Our target is a bacterial HPt domain-containing protein.

Target sequence: MITDNDMPQGKKIIIRVDSDLEDLIPGFLENRRRDITAIFEALERSDYDYIAGTGHTMKGVGGGYGFDAITDIGGSIEAAAQQKDPVKIKHCLDELSNYLQCIEIVFEPG

Starting nanobody, numbered sequentially along the chain: EVQLVESGGGLVQAGGSLRLSCVASGISLKSKIMAWYRQPPGNERDWVATIVDEYAAYADSVKGRFTVSRDNAKNTLYLQMNSLEPEDTATYYCWDLGNDIWGQGTLVTVSS

Everything we say about binding is inferred from predicted structures, and nothing is measured.

## Trial 1: Positions 55 and 58

We begin in the binder's CDR2 with p.Tyr55Thr and p.Tyr58Leu. Tyr55 lies against target Glu30, Arg33 and Arg34, hydrogen bonding to Glu30, while Tyr58 only grazes target Glu41. The pair scores below the starting design. Threonine keeps the hydrogen bond but loses the packing against Glu30. The missing ring may matter, though we cannot separate the edits.

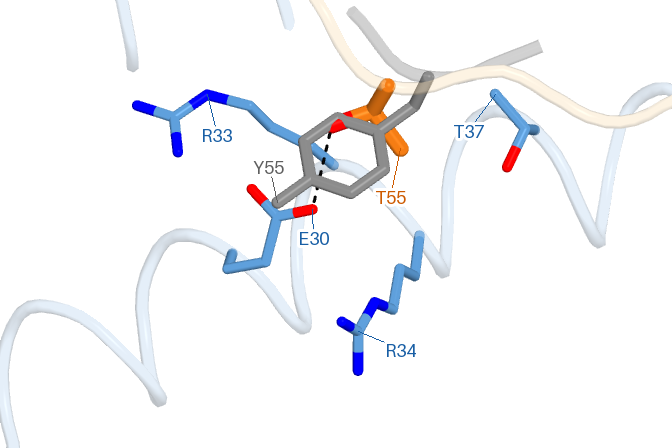
Here is p.Tyr55Thr, old side chain gray and new orange, with target Glu30, Arg33, Arg34 and Thr37 in blue. Each close-up shows one of several predicted models, with close polar atoms joined by dashes; the description keeps to bonds found in a majority of the models.

## Trial 2: Position 28

In CDR1, p.Ser28Asn replaces a serine with no lasting target contact. The ranking hardly moves. Asparagine finds no steady partner either, and although binder Tyr55 loses its hydrogen bond, that seems to cost little. We keep serine.

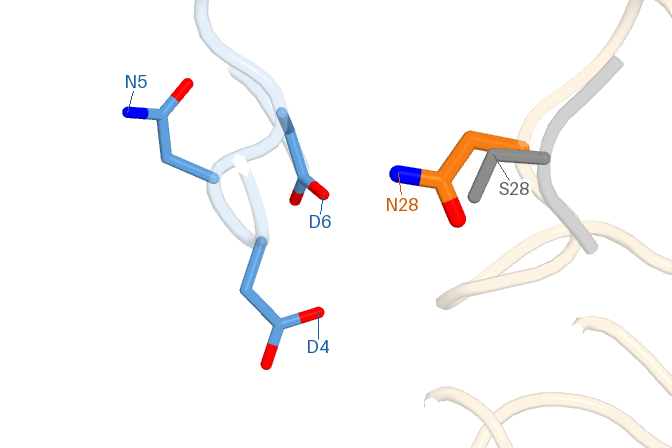
We see p.Ser28Asn with target Asp4, Asn5 and Asp6.

## Trial 3: Position 56

Next, p.Ala56Leu enlarges a CDR2 residue that just brushes target Thr37. Predicted affinity is far lower. Leucine only skims Thr37 and Glu41. Elsewhere, binder Val52 gains contact with Thr37, but binder Ser31 loses its backbone hydrogen bond to target Ser97, and binder Leu97 leaves target Lys90. Perhaps the bulk shifts how the nanobody sits.

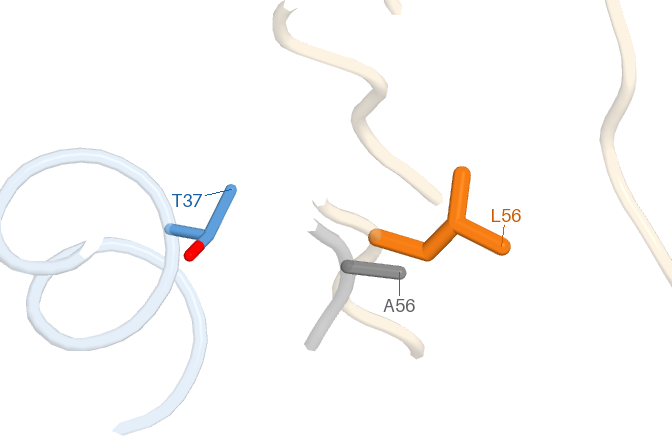
This is p.Ala56Leu beside target Thr37.

## Trial 4: Position 55

Now p.Tyr55Phe removes the hydroxyl from the tyrosine that hydrogen bonds to target Glu30 and covers Arg33 and Arg34. It scores above the start and becomes the best design so far. Phenylalanine rests on all three residues without the bond. Charged side chains have hydrocarbon stems, and covering those probably matters more here than an exposed hydrogen bond.

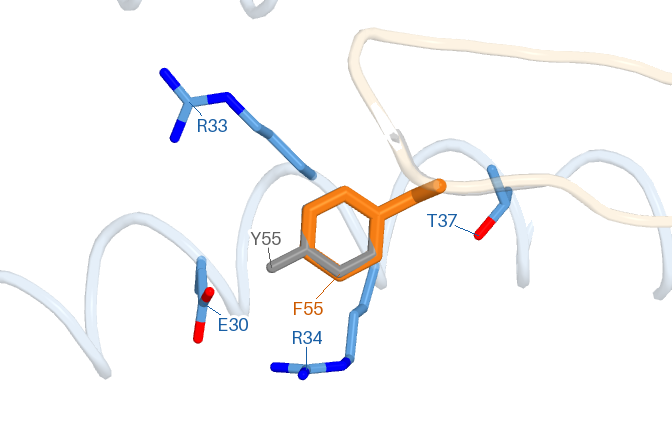
Target Glu30, Arg33, Arg34 and Thr37 accompany p.Tyr55Phe.

## Trial 5: Positions 95 and 98

We move to CDR3 with p.Trp95Tyr and p.Gly98Val. Trp95 leans on target Phe40, and Gly98 scarcely reaches target Asp94. This variant ranks far worse than the best design so far. It has no reliable predicted placement, so contacts cannot tell us whether the smaller ring, the lost glycine or both are responsible.

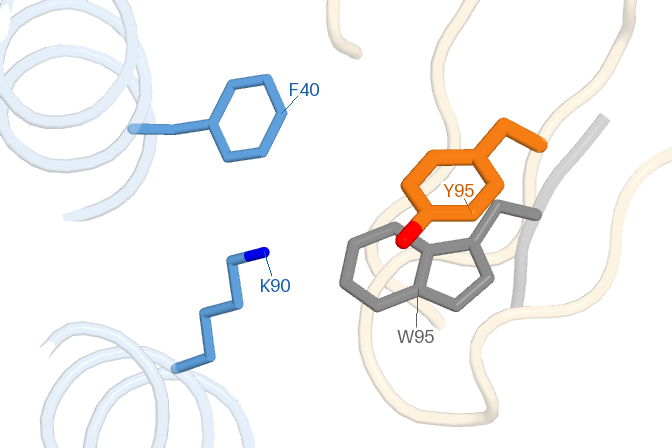
We see p.Trp95Tyr with target Phe40 and Lys90.

## Trial 6: Positions 31 and 52

Consider p.Ser31Gly in CDR1 with p.Val52Leu in CDR2. Ser31 makes backbone hydrogen bonds to target Ser97 and Gln101, and Val52 touches target Ile36. Predicted affinity is higher, and we carry both edits forward.

Leucine spans target Arg33, Ile36 and Ser97. Glycine gives up serine's bonds, but binder Lys30 gains a backbone hydrogen bond to Gln101. Elsewhere, binder Tyr37 bonds to target Glu44, while binder Ile33 leaves target Phe40 and binder Asp60 approaches the similarly charged target Glu41. Broader packing and a more pliable CDR1 could each contribute.

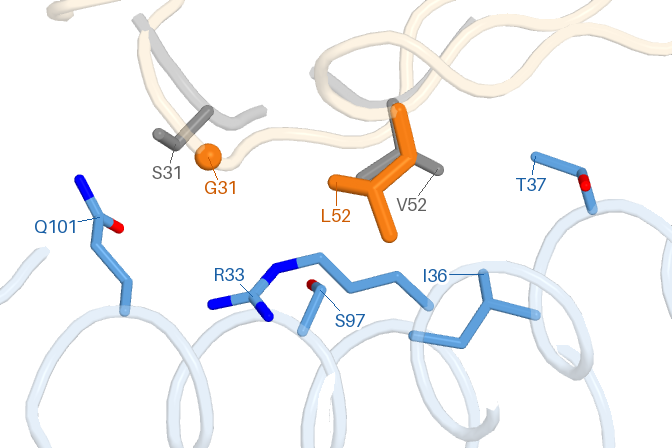
Here are p.Val52Leu and p.Ser31Gly with target Arg33, Ile36, Thr37, Ser97 and Gln101.

## Trial 7: Position 32

The edit p.Lys32Glu reverses the charge of a CDR1 residue that hydrogen bonds to target Gln101. The result ranks worse. Glutamate holds no steady contact, and binder Trp95 loses a contact with target Lys90. Losing the Gln101 bond is a plausible cause.

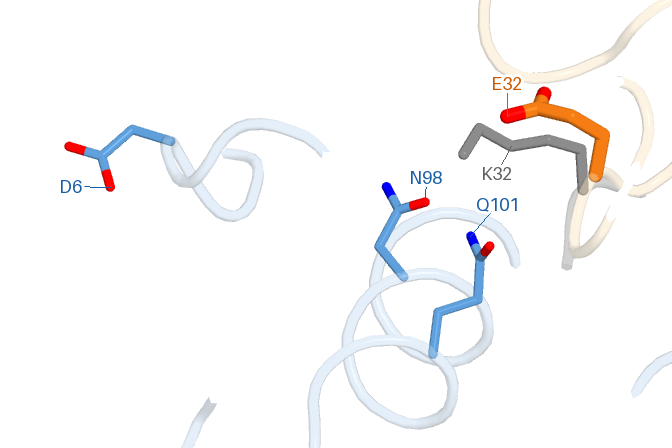
Target Asp6, Asn98 and Gln101 appear with p.Lys32Glu.

## Trial 8: Positions 50 and 53

Back in CDR2, we have p.Thr50Asn and p.Asp53Phe. Thr50 touches target Phe40, and Asp53 forms a salt bridge with target Arg33. Together they score below the best design so far. Asparagine adds contact with target Thr37, and phenylalanine meets Arg33 but cannot pair with its charge. Packing around Phe40 rearranges, and both CDR1 hydrogen bonds to target Gln101 disappear. The polar losses may outweigh the added packing.

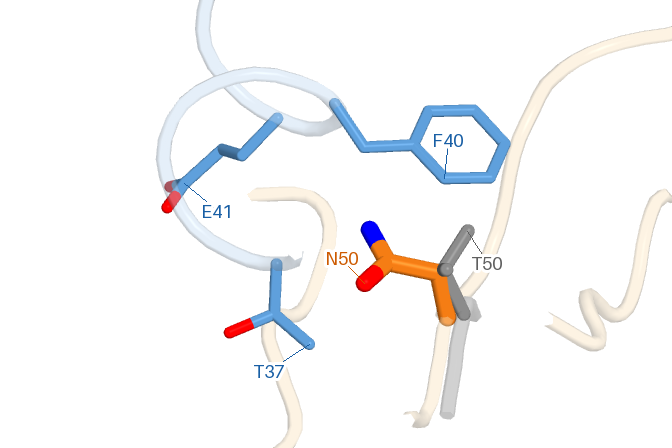
This is p.Thr50Asn with target Thr37, Phe40 and Glu41.

## Trial 9: Position 56

What about p.Ala56Pro, at the alanine that brushes target Thr37? It ranks better, and proline stays. The contacts are essentially unchanged, so they do not explain the gain. Proline restricts the backbone and may steady CDR2 without the bulk that leucine brings.

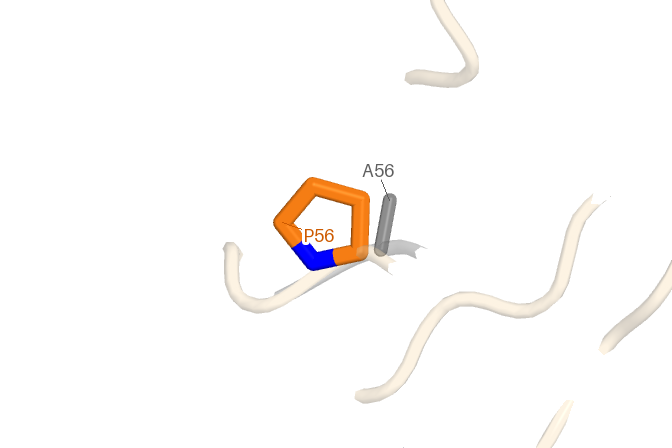
We see p.Ala56Pro, with no target residue near enough to draw.

## Trial 10: Position 97

With p.Leu97Ala, we shorten a CDR3 side chain that lies against target Phe40, Lys90 and Asp94. Predicted affinity is lower. Alanine retains only a faint touch on Asp94. Binder Ile33 regains Phe40, but binder Tyr37 loses its bond to target Glu44. Leucine's reach probably helps cover this patch.

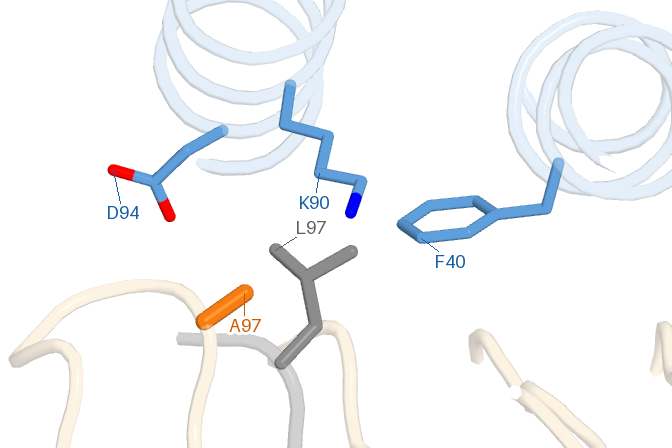
Target Phe40, Lys90 and Asp94 are drawn with p.Leu97Ala.

## Trial 11: Positions 50 and 53

Now p.Thr50Phe and p.Asp53Asn alter the threonine beside target Phe40 and the aspartate paired with target Arg33. The design scores far below the best design so far. Phenylalanine spreads over target Ile36, Thr37 and Phe40, while asparagine loses the salt bridge. Binder Gly31 gains a backbone hydrogen bond, but binder Lys30, Leu52 and Ala57 each lose a contact. Crowding, the missing charge or both could explain it.

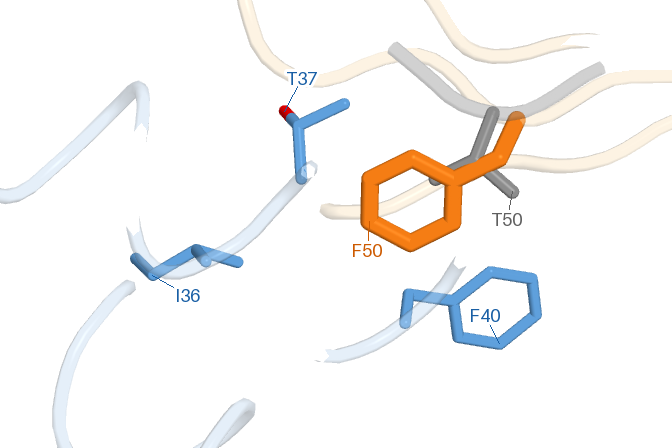
Here is p.Thr50Phe with target Ile36, Thr37 and Phe40.

## Trial 12: Position 58

The edit p.Tyr58Trp enlarges the CDR2 ring that grazes target Glu41. It ranks about the same, and we keep tyrosine. Tryptophan is just as peripheral, so its extra surface apparently goes unused.

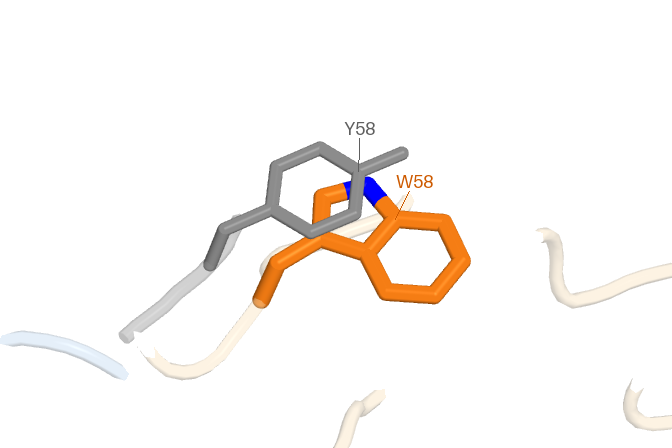
This is p.Tyr58Trp, with no target residue close enough to show.

## Trial 13: Positions 53 and 97

Take p.Asp53Ser with p.Leu97Arg. The aspartate pairs with target Arg33, and the leucine covers target Phe40, Lys90 and Asp94. Predicted affinity is much lower, and the complex cannot be modelled with confidence. Serine cannot form a salt bridge, and arginine might be repelled by Lys90, but both explanations are conjecture.

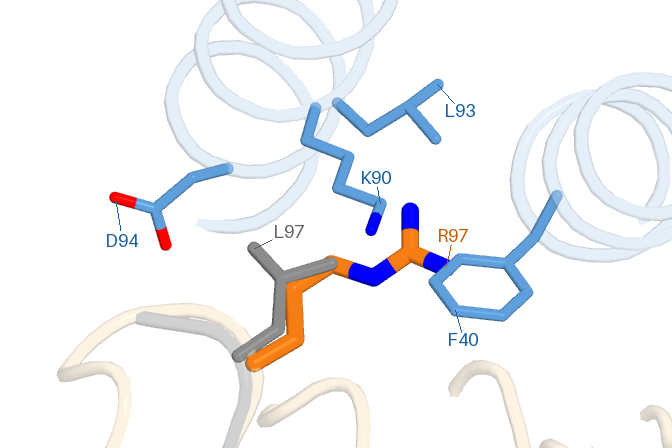
We see p.Leu97Arg, overlaid on the earlier design's pose, with target Phe40, Lys90, Leu93 and Asp94.

## Trial 14: Position 31

In CDR1, p.Gly31Ala adds a methyl group where glycine lightly touches target Ser97 and Gln101. Alanine scores below glycine. It settles against Gln101, but binder Lys30 loses its backbone hydrogen bond to that residue. Even a small side chain may disturb this loop.

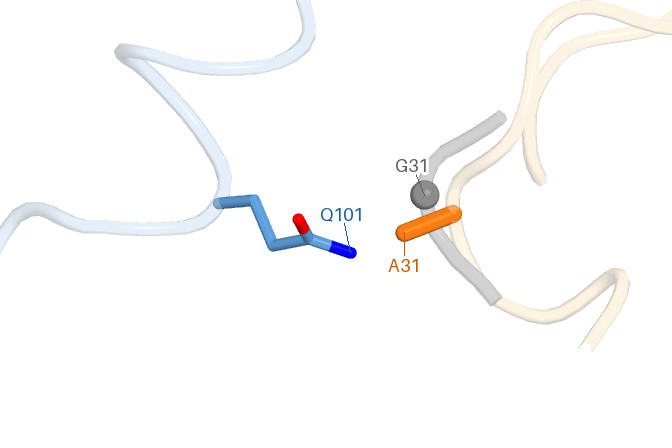
Target Gln101 appears beside p.Gly31Ala.

## Trial 15: Position 58

Next, p.Tyr58Phe takes the hydroxyl off the ring that skirts target Glu41. Predicted affinity is essentially unchanged, so tyrosine remains. Phenylalanine also scarcely meets Glu41, suggesting that the hydroxyl contributes little.

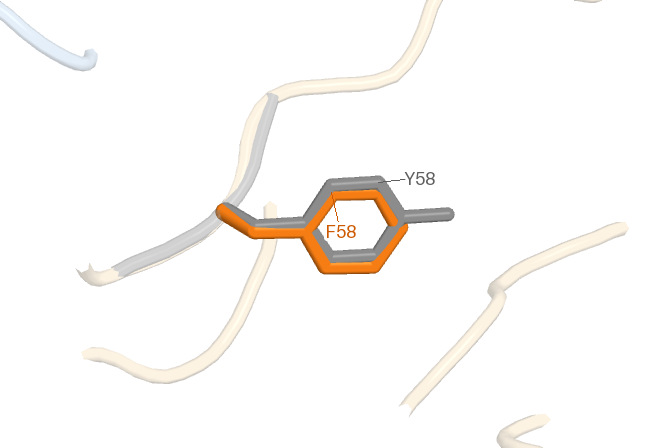
Here is p.Tyr58Phe, with no target residue within drawing range.

## Trial 16: Positions 52 and 55

We combine p.Leu52Arg with p.Phe55Tyr. Leu52 contacts target Arg33, Ile36 and Ser97, and Phe55 covers target Glu30, Arg33 and Arg34. The combination ranks far worse, with no dependable pose to inspect. We already know tyrosine scores below phenylalanine in an earlier design, and arginine may add an unwelcome positive charge beside Arg33 and the nonpolar Ile36.

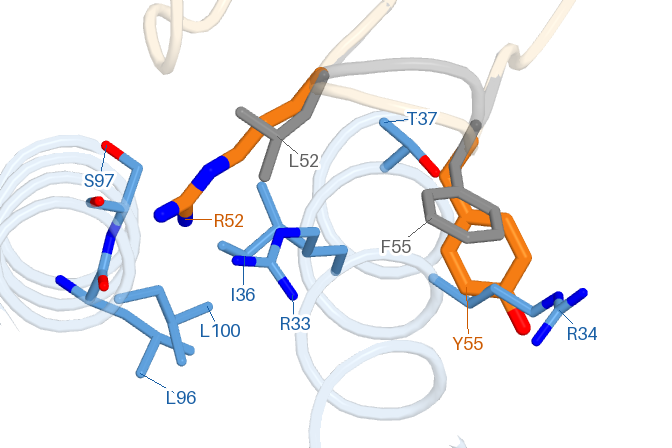
Overlaid on the earlier design's pose, p.Leu52Arg and p.Phe55Tyr appear with target residues including Arg33, Arg34, Ile36 and Ser97.

## Trial 17: Position 95

The edit p.Trp95Met swaps the CDR3 ring against target Phe40 for a flexible chain. It scores far below the best design so far. Methionine makes no lasting contact, and binder Tyr37, Ala57 and Leu97 lose contacts with target Glu44, Glu41 and Asp94, respectively. Tryptophan's broad ring likely braces the surrounding interface, which also fits the trial containing tyrosine here.

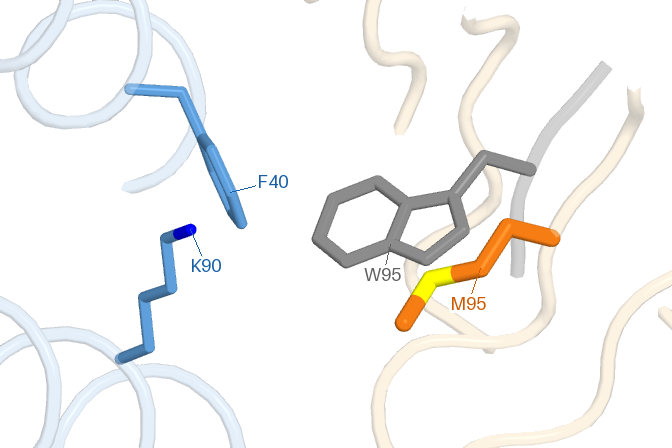
This is p.Trp95Met with target Phe40 and Lys90.

## Trial 18: Position 31

With p.Gly31Ser, the original serine replaces the glycine that skims target Ser97 and Gln101. The variant ranks worse. Like alanine, serine rests on Gln101 while binder Lys30 loses its backbone bond, and binder Ala57 also leaves target Glu41. This reversal isolates a benefit of glycine, probably its backbone freedom.

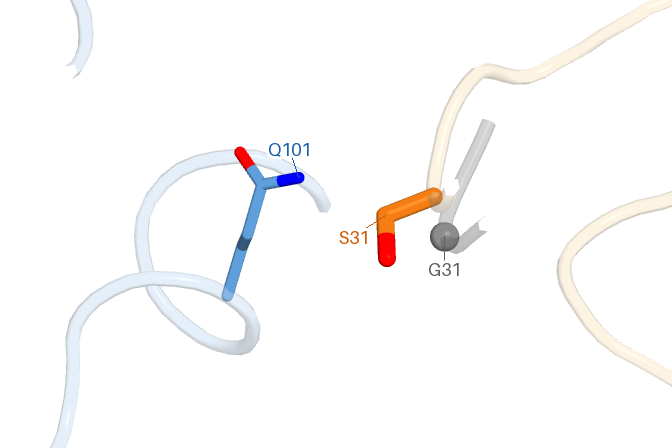
We see p.Gly31Ser beside target Gln101.

## What the predictions favor

The best design overall carries p.Ser31Gly, p.Val52Leu, p.Tyr55Phe and p.Ala56Pro. It ranks far better than the start, and its interface is confidently predicted.

Final sequence: EVQLVESGGGLVQAGGSLRLSCVASGISLKGKIMAWYRQPPGNERDWVATILDEFPAYADSVKGRFTVSRDNAKNTLYLQMNSLEPEDTATYYCWDLGNDIWGQGTLVTVSS

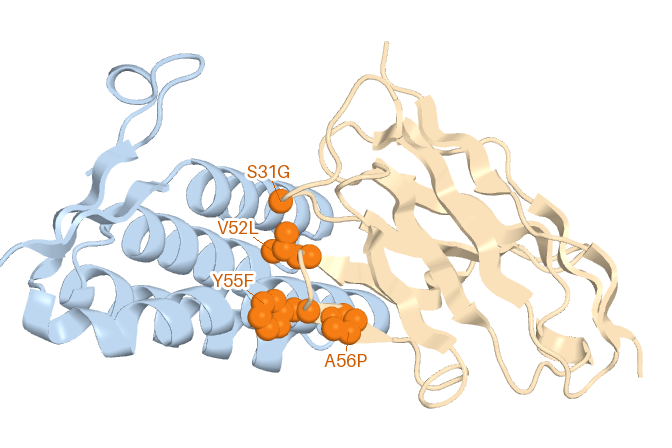
The whole final complex shows the target in pale blue, the binder in pale orange and the changed side chains as orange spheres.

So what does this target want? The predictions favor hydrophobic cover for its helices. Target Phe40 takes the binder's large Trp95 and long Leu97, supported by Trp47 and Thr50. Around target Arg33, they favor binder Phe55, alongside a nonpolar Leu52 and an acidic Asp53, although positions 50, 52 and 53 never change alone. Binder Ile33 adds packing, and polar links join binder Lys30 and Lys32 to target Gln101, binder Tyr37 to target Glu44, and binder Lys63 to target Glu41.

Loop shape seems to matter too: the predictions prefer glycine at binder position 31 and proline at 56, while 58 accepts any of the three aromatics tried. They disfavor shrinking 95 or 97, glutamate at 32, leucine at 56, and the combinations that remove the charge at 53 or put arginine at 52 or 97.